A binder for this site on a bacterial DUF1830 domain-containing protein has a mixed chemical problem to solve. Oily and aromatic side chains lie across the strands and loops, with charged groups right beside them. Covering the oily ones is generally favorable, but taking water away from a charge is costly unless the binder supplies a partner.

Here we compare a series of nanobody variants, each made from the running best. All structures and outcomes are computed predictions, and none has been tested experimentally.

Target sequence: MSLGCCSYRNDDDRMVILRCFGSDGFYLERVIFPFEVLNFVAPPEAEVEIWSHSIGSPELVATHPIRELVAPEPAELVNSN

Starting nanobody: EVQLVESGGGLVQPGGSLTLSCAASGFTFSIYVMAWYRQAPGKKRELVAGVSKEGNPNYMDSVKGRFTISRDNAKNSVYLQMNSLRAEDTAVYYCAAMGIEGRSPPQLYWGQGTLVTVSS

Computed backbone of the complex, before any changes:
Amino acid sequence: MSLGCCSYRNDDDRMVILRCFGSDGFYLERVIFPFEVLNFVAPPEAEVEIWSHSIGSPELVATHPIRELVAPEPAELVNSN
Amino acid sequence: EVQLVESGGGLVQPGGSLTLSCAASGFTFSIYVMAWYRQAPGKKRELVAGVSKEGNPNYMDSVKGRFTISRDNAKNSVYLQMNSLRAEDTAVYYCAAMGIEGRSPPQLYWGQGTLVTVSS
């Protein structure tokens, strides 16, 4: 039950779909409108998929481990060099 | 067997109004985000407005204040009220549905389009 605060900003002028898969069956899906931020909670070992669309089918355009989506703490960011 | 059928397009004078409708079938409408896109001749298809499964609307700046998107889950329908129409609104308007059923890859469905012409 270790869920952390995360955020993701859709920097595109299209809708995107965020999917998040974690251990123990954790699953989250959301559509994010252009230029909006999604705030959510997820386990630290989860992985996020970002799906965007063209004229055709949706396509996977990015994946992120959840640690890339938490707000970095300055001390931890410096030490991770 | 997914169908999205747009209607309500036509010829209208500048400053006029139209209401577009999109009737959906073949998927669980209430869990999809619904949206309207448009494509003018020689241009790429662009998002106009979307409405979340909870009913929260979102608008691109070019139409904000003039267009209103809404959905009726009981009728499996989404609507676009277009007011204060301008020549640059001339386009084929497409209904779209975007969502995920279960753990399957995301789905995006398109309608066939309805033409809106804004001309004197």

Numbering runs sequentially along each chain and follows no antibody scheme. Mutations are always in the binder, either in its binding loops (CDR1 to CDR3) or in the supporting framework.

## Round 1: I100R/G102I

In CDR3, I100 rests against target I17, R19 and E29, while G102 grazes target Y27 and E29. Does I100R/G102I strengthen or weaken the complex?

Result: It weakens the predicted complex, and no reliable pose emerges. Either the new charge or the added bulk could be responsible.

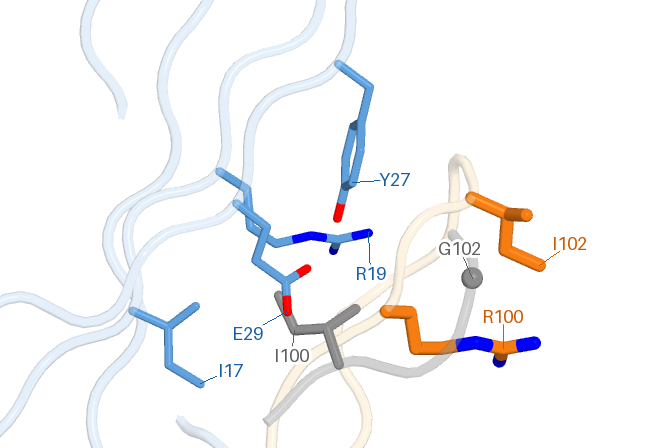
I100R/G102I near target I17, R19, Y27 and E29, with old side chains gray, new ones orange and target residues blue. Only one of the repeated predictions is pictured each time, with dashes for its possible hydrogen bonds; only those that persist from model to model count as bonds in the text.

## Round 2: G50W

G50 in CDR2 makes only faint contact with target F33. Does the G50W variant weaken or strengthen the association?

Result: It weakens the modelled association. The binder finds no convincing placement, perhaps because a large ring cannot fit where glycine sits.

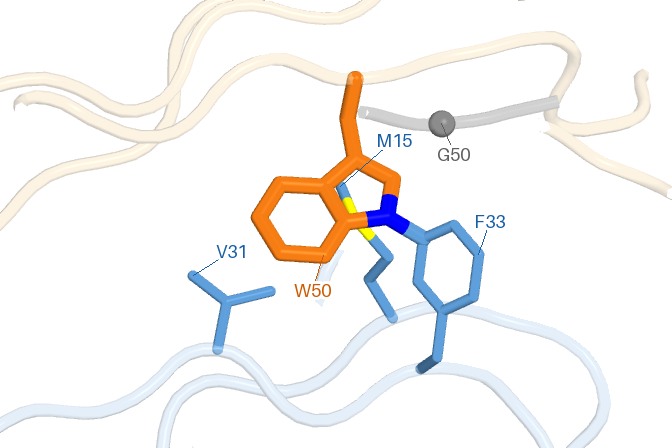
G50W beside target M15, V31 and F33.

## Round 3: I100N/R103I

Binder I100 covers target I17, R19 and E29. Its CDR3 neighbor R103 leans on target Y27, hydrogen bonds to the backbone of target G25, and uses its own backbone to bond with target R19. Is I100N/R103I an improvement over the running best?

Result: No, it's predicted to be on par. Both new residues only skim the target, so the lost contacts seem dispensable in this setting.

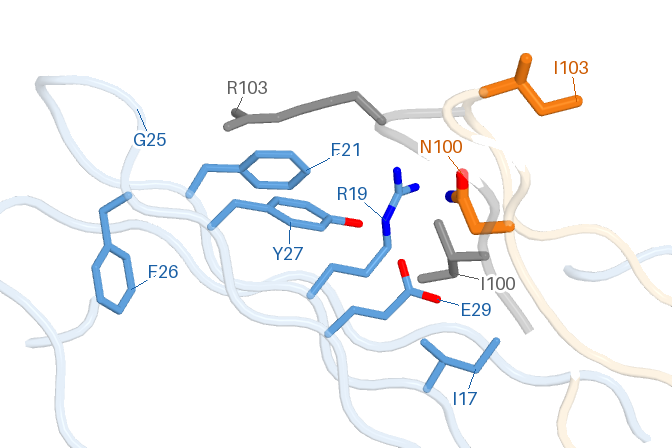
I100N/R103I among target I17, R19, G25, Y27 and E29.

## Round 4: G102I

Binder G102 lies just within reach of target Y27 and E29. Does G102I alone compromise recognition?

Result: No, predicted recognition is unaffected. I102 brushes target R19, and binder P105 gains target W51 as binder R103 loses its contacts. This points to I100R, alone or in combination, as the trouble in round 1.

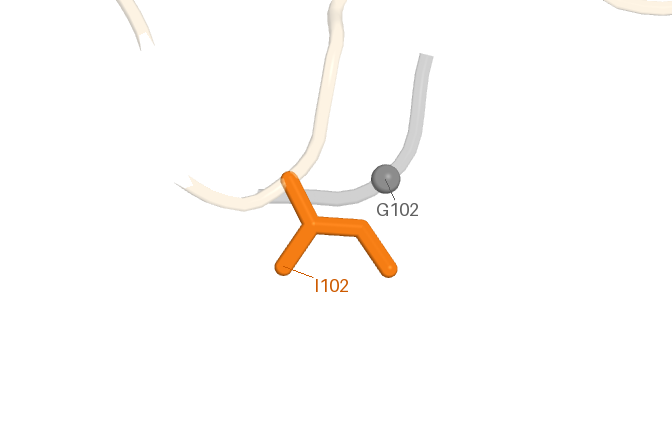
G102I, with no target residue near enough to draw.

## Round 5: V33R

V33 in CDR1 sits against target V31 and F33. Does V33R strengthen or weaken the complex?

Result: It weakens the computed complex, leaving no dependable pose. A long, charged side chain probably suits this oily patch poorly.

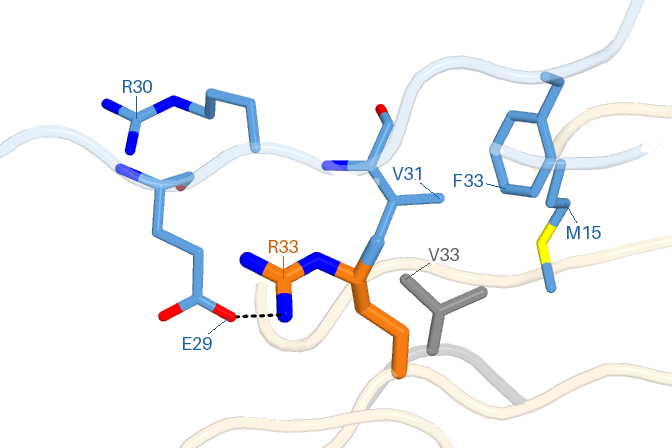
V33R near target M15, E29, R30, V31 and F33.

## Round 6: N58Y/R103S

N58 in CDR2 touches target F33 and hydrogen bonds to target E36. Binder R103 engages target R19, G25 and Y27. Does N58Y/R103S weaken or strengthen the association?

Result: It does neither in the prediction. Y58 spreads over target F33, P34 and E36 and bonds to the P34 backbone, while S103 hardly reaches target R19. A gain may offset a loss, or both may be neutral.

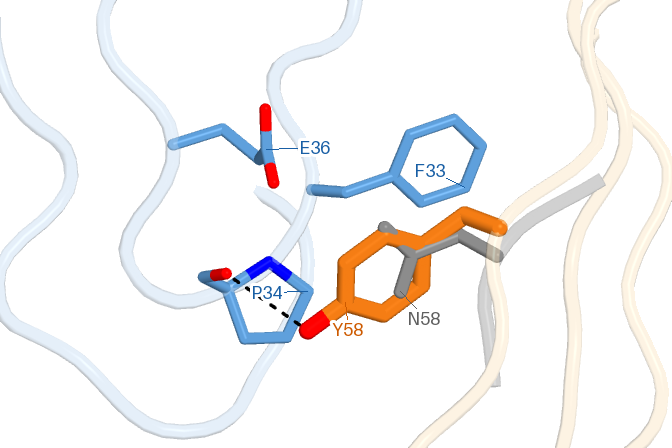
N58Y beside target F33, P34 and E36.

## Round 7: I100A/P106W

In CDR3, I100 contacts target I17, R19 and E29, and P106 contacts target I17, R19, W51 and P58. Is I100A/P106W an improvement over the running best?

Result: No, predicted binding is on par. W106 keeps proline's partners, A100 makes little contact, and binder V33 loses target F33. Moving bulk along the loop apparently brings no net benefit.

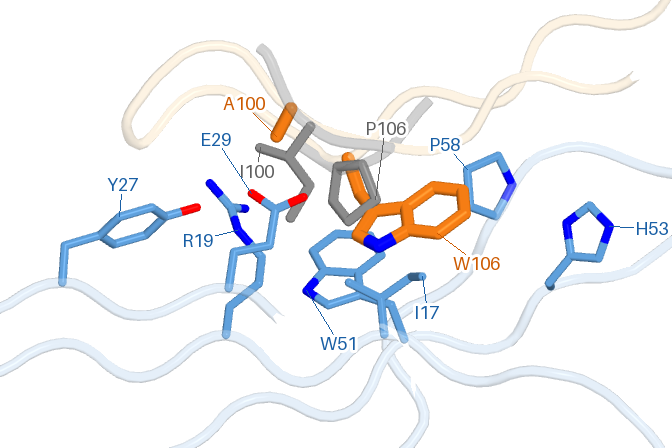
I100A/P106W among target I17, R19, E29, W51 and P58.

## Round 8: N58Y/L108A

Binder N58 meets target F33 and E36, while L108 in CDR3 lies on target H53 and P58. Does N58Y/L108A compromise recognition?

Result: No, predicted recognition improves, and this becomes the running best. Y58 covers target F33 and P34, and A108 keeps target P58. In the framework, W110 gains target H53 and L47 loses target M15. Trimming leucine may make room for W110, but neither mutation can be credited alone.

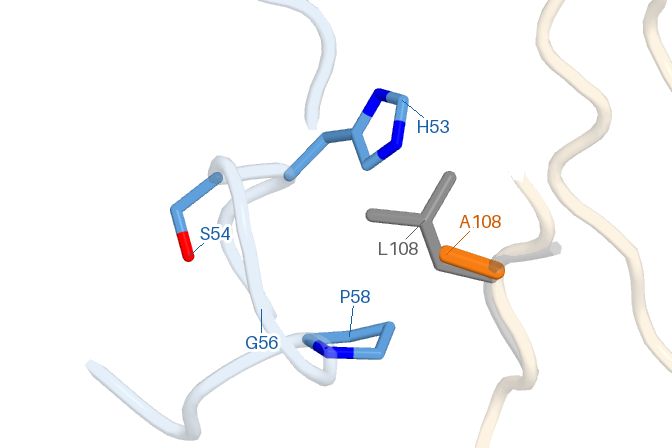
L108A near target H53, S54, G56 and P58.

## Round 9: Y58R/I100V

Binder Y58 now rests on target F33 and P34, and binder I100 on target I17 and E29. Does Y58R/I100V strengthen or weaken the complex?

Result: It does neither, as modelled. R58 keeps target F33 and forms a salt bridge with target E36, while binder M60 picks up target P34. V100 retains isoleucine's partners. The charge pair may compensate for the lost ring.

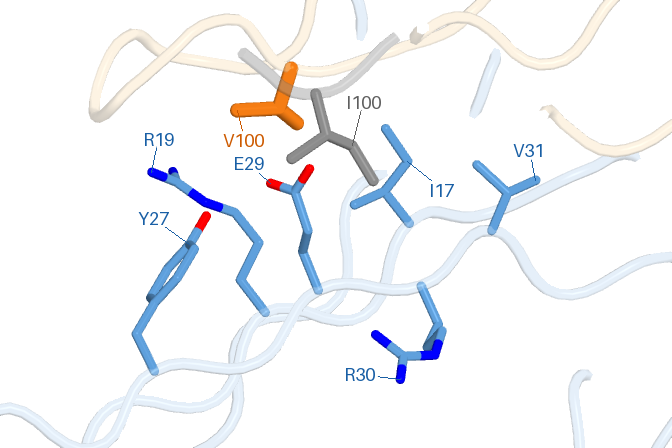
I100V near target I17, R19, Y27 and E29.

## Round 10: M98F

M98 in CDR3 nestles among target M15, I17, H53 and P58. Does the M98F variant weaken or strengthen the association?

Result: It greatly strengthens the predicted association and is carried forward. F98 keeps those partners and adds target V16 and S52. A rigid, nonpolar ring likely fills this hollow better than flexible methionine.

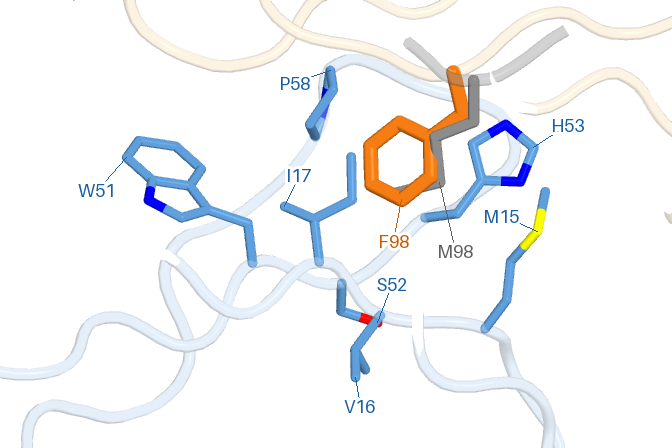
M98F among target M15, V16, I17, S52, H53 and P58.

## Round 11: R103V

Binder R103 lies against target Y27, and its backbone bonds to target R19. Is R103V an improvement over the running best?

Result: No, it's a large predicted step backward. V103 only grazes target R19. Binder P106 gains target I17, but binder F98 loses target V16 and I17, and binder K53 loses a salt bridge to target E29. Since earlier variants tolerate losing this arginine, the cause may be a loop shift particular to valine in this design.

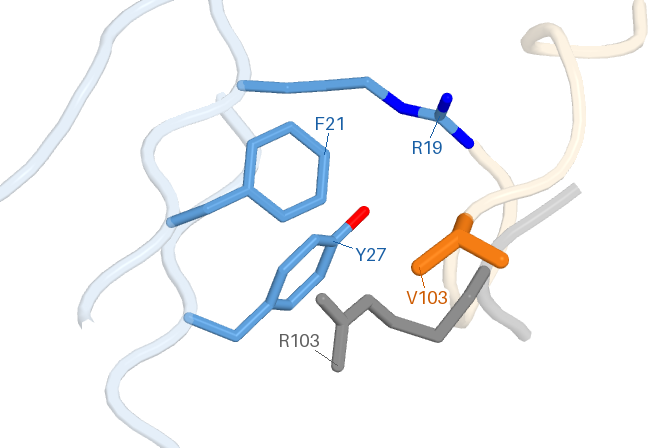
R103V beside target R19, F21 and Y27.

## Round 12: F98Y

Binder F98 is surrounded by target M15, V16, I17, S52, H53 and P58. Does F98Y, which adds a hydroxyl, compromise recognition?

Result: Yes, predicted recognition is severely compromised. Y98 hydrogen bonds to target H53 but keeps only that residue and M15 as packing partners. Binder V33, K53 and I100 also lose contacts, although P106 gains one. The hydroxyl's need for space and a polar partner may pull the ring from its seat.

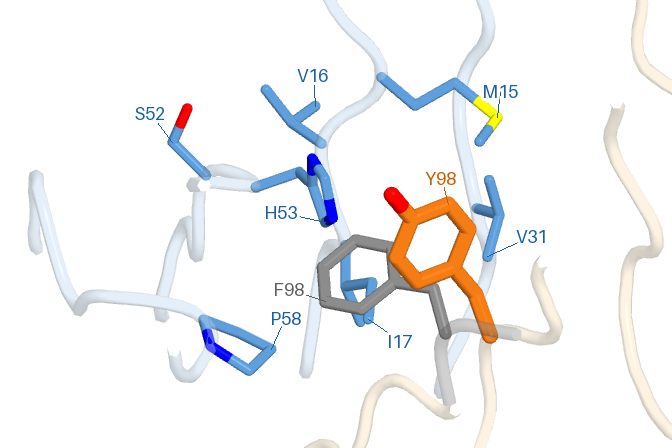
F98Y among target M15, V16, I17, S52, H53 and P58.

## Round 13: P105D

P105 in CDR3 leans on target W51. Does P105D strengthen or weaken the complex?

Result: It is predicted to do neither. D105 keeps that contact and forms a salt bridge with target R19, which binder P106 stops touching. The bridge may only repay that loss and the cost of shedding water.

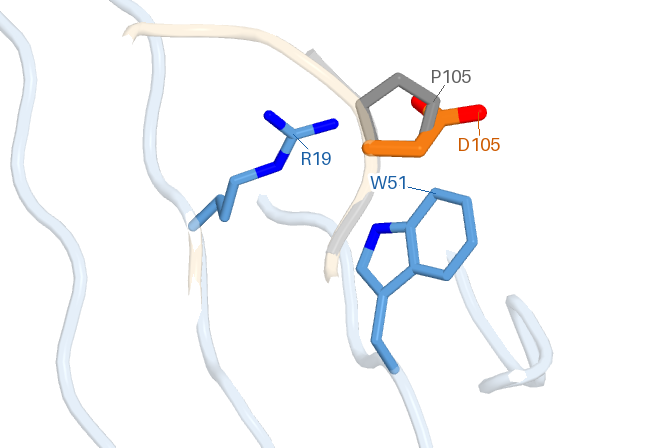
P105D beside target R19 and W51.

## Round 14: G50F/G102F

Binder G50 lightly touches target F33, and binder G102 skims target Y27. Does G50F/G102F weaken or strengthen the association?

Result: It sharply weakens the computed association, with no trustworthy pose. The echo of G50W suggests crowding at position 50, though G102F may contribute.

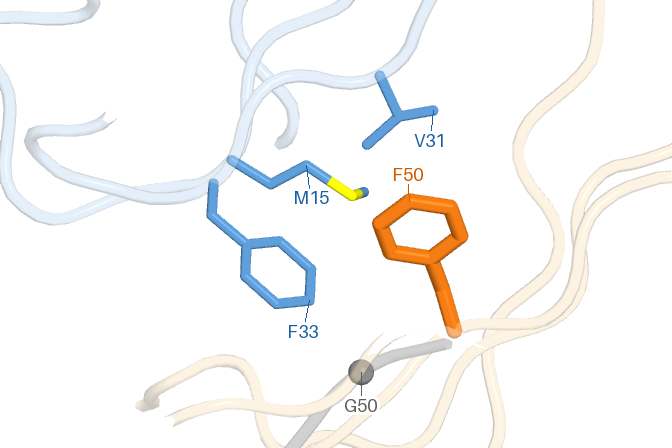
G50F near target M15, V31 and F33.

## Round 15: G99P

G99 follows F98 in CDR3 and scarcely contacts target I17. Is G99P an improvement over the running best?

Result: No, it's a big step backward in predicted binding, and the binder's placement is uncertain. Proline restricts the backbone and may forbid a loop shape that glycine allows.

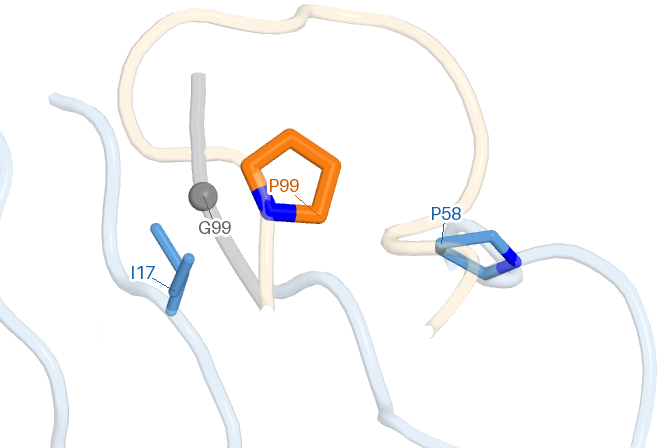
G99P laid onto the earlier design's pose, near target I17 and P58.

## Round 16: S52D/I100R

Binder S52 in CDR2 brushes target V31 and F33, while binder I100 covers target I17, R19 and E29. Does S52D/I100R compromise recognition?

Result: Yes, modelled recognition suffers badly. D52 holds no steady contact. R100 bonds to target Y27 and pairs with target E29, but it sits near the positive target R19, and binder K53 loses its own bridge to E29. Repulsion and competition are plausible causes, as is placing aspartate beside an oily patch.

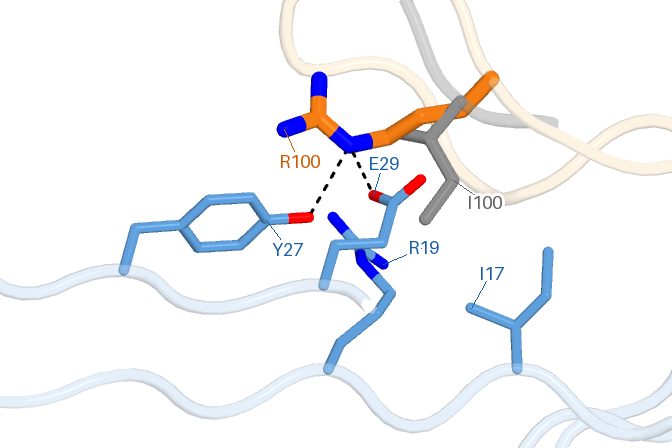
I100R among target I17, R19, Y27 and E29.

## Round 17: I100F/R103P

Binder I100 again starts on target I17, R19 and E29, with binder R103 engaging target R19 and Y27. Does I100F/R103P strengthen or weaken the complex?

Result: It strengthens the predicted complex and becomes the running best. F100 keeps isoleucine's partners and adds target W51. P103 makes little contact, but binder G102 takes over the backbone bond to target R19. Binder F98 gains target W51 and loses V16, and binder K53 bonds to the backbone of target E29. The ring may extend the packing while proline shapes the loop, but their effects cannot be separated.

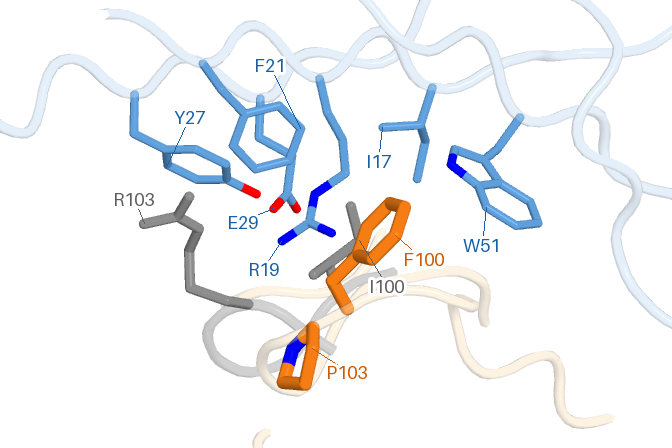
I100F/R103P among target I17, R19, Y27, E29 and W51.

## Round 18: V33A

Binder V33 now touches target M15, I17, V31 and F33. Does the V33A variant weaken or strengthen the association?

Result: It does neither in the model, so valine stays. A33 retains only target V31, while binder F98 regains target V16. The contacts do not explain why so much lost packing costs so little.

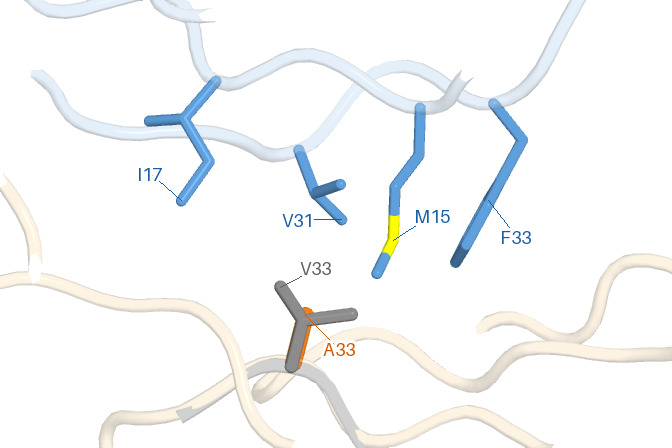
V33A beside target M15, I17, V31 and F33.

## Round 19: F98H

Binder F98 sits among target M15, I17, W51, S52, H53 and P58. Is F98H an improvement over the running best?

Result: No, it's a major predicted setback, with no credible pose. Histidine's smaller, more polar ring is probably a poor match for this largely nonpolar hollow.

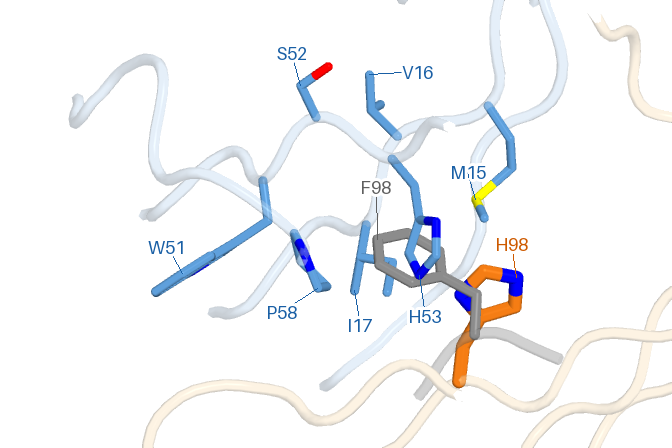
F98H among target M15, I17, W51, S52, H53 and P58.

## What this target wants

The best design overall comes from round 17 and carries N58Y/M98F/I100F/R103P/L108A. It is predicted to bind far better than the starting nanobody.

Final sequence: EVQLVESGGGLVQPGGSLTLSCAASGFTFSIYVMAWYRQAPGKKRELVAGVSKEGNPYYMDSVKGRFTISRDNAKNSVYLQMNSLRAEDTAVYYCAAFGFEGPSPPQAYWGQGTLVTVSS

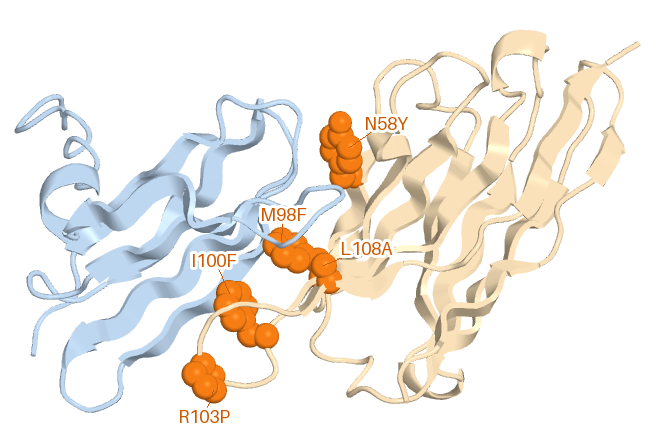
The whole final complex, with the target pale blue, the binder pale orange and side chains that differ from the start as orange spheres.

Above all, the predictions favor phenylalanine at binder position 98, set among target M15, I17, W51 and H53. Methionine, tyrosine and histidine all fare much worse. They also favor two pairs of binder residues: phenylalanine at 100 with proline at 103, and tyrosine at 58, over target F33 and P34, with a small alanine at 108.

Around that core, binder V33 covers the oily patch at target V31 and F33, although alanine also serves. Binder P105 and P106 rest on target W51, and framework Y37, R45 and W110 hold the target loop bearing H53 and I55. The target's charges get partners, with binder K53 and E54 pairing with target E29 and R30, and binder G102 and S104 hydrogen bonding to target R19.

On the binder, the predictions argue against large rings at 50, proline at 99, arginine at 33 or 100, and valine at 103. Variants that add a salt bridge from 58 or 105 only break even. The favored design is one with close nonpolar packing that keeps its glycines at 50 and 99, even though they hardly touch the target.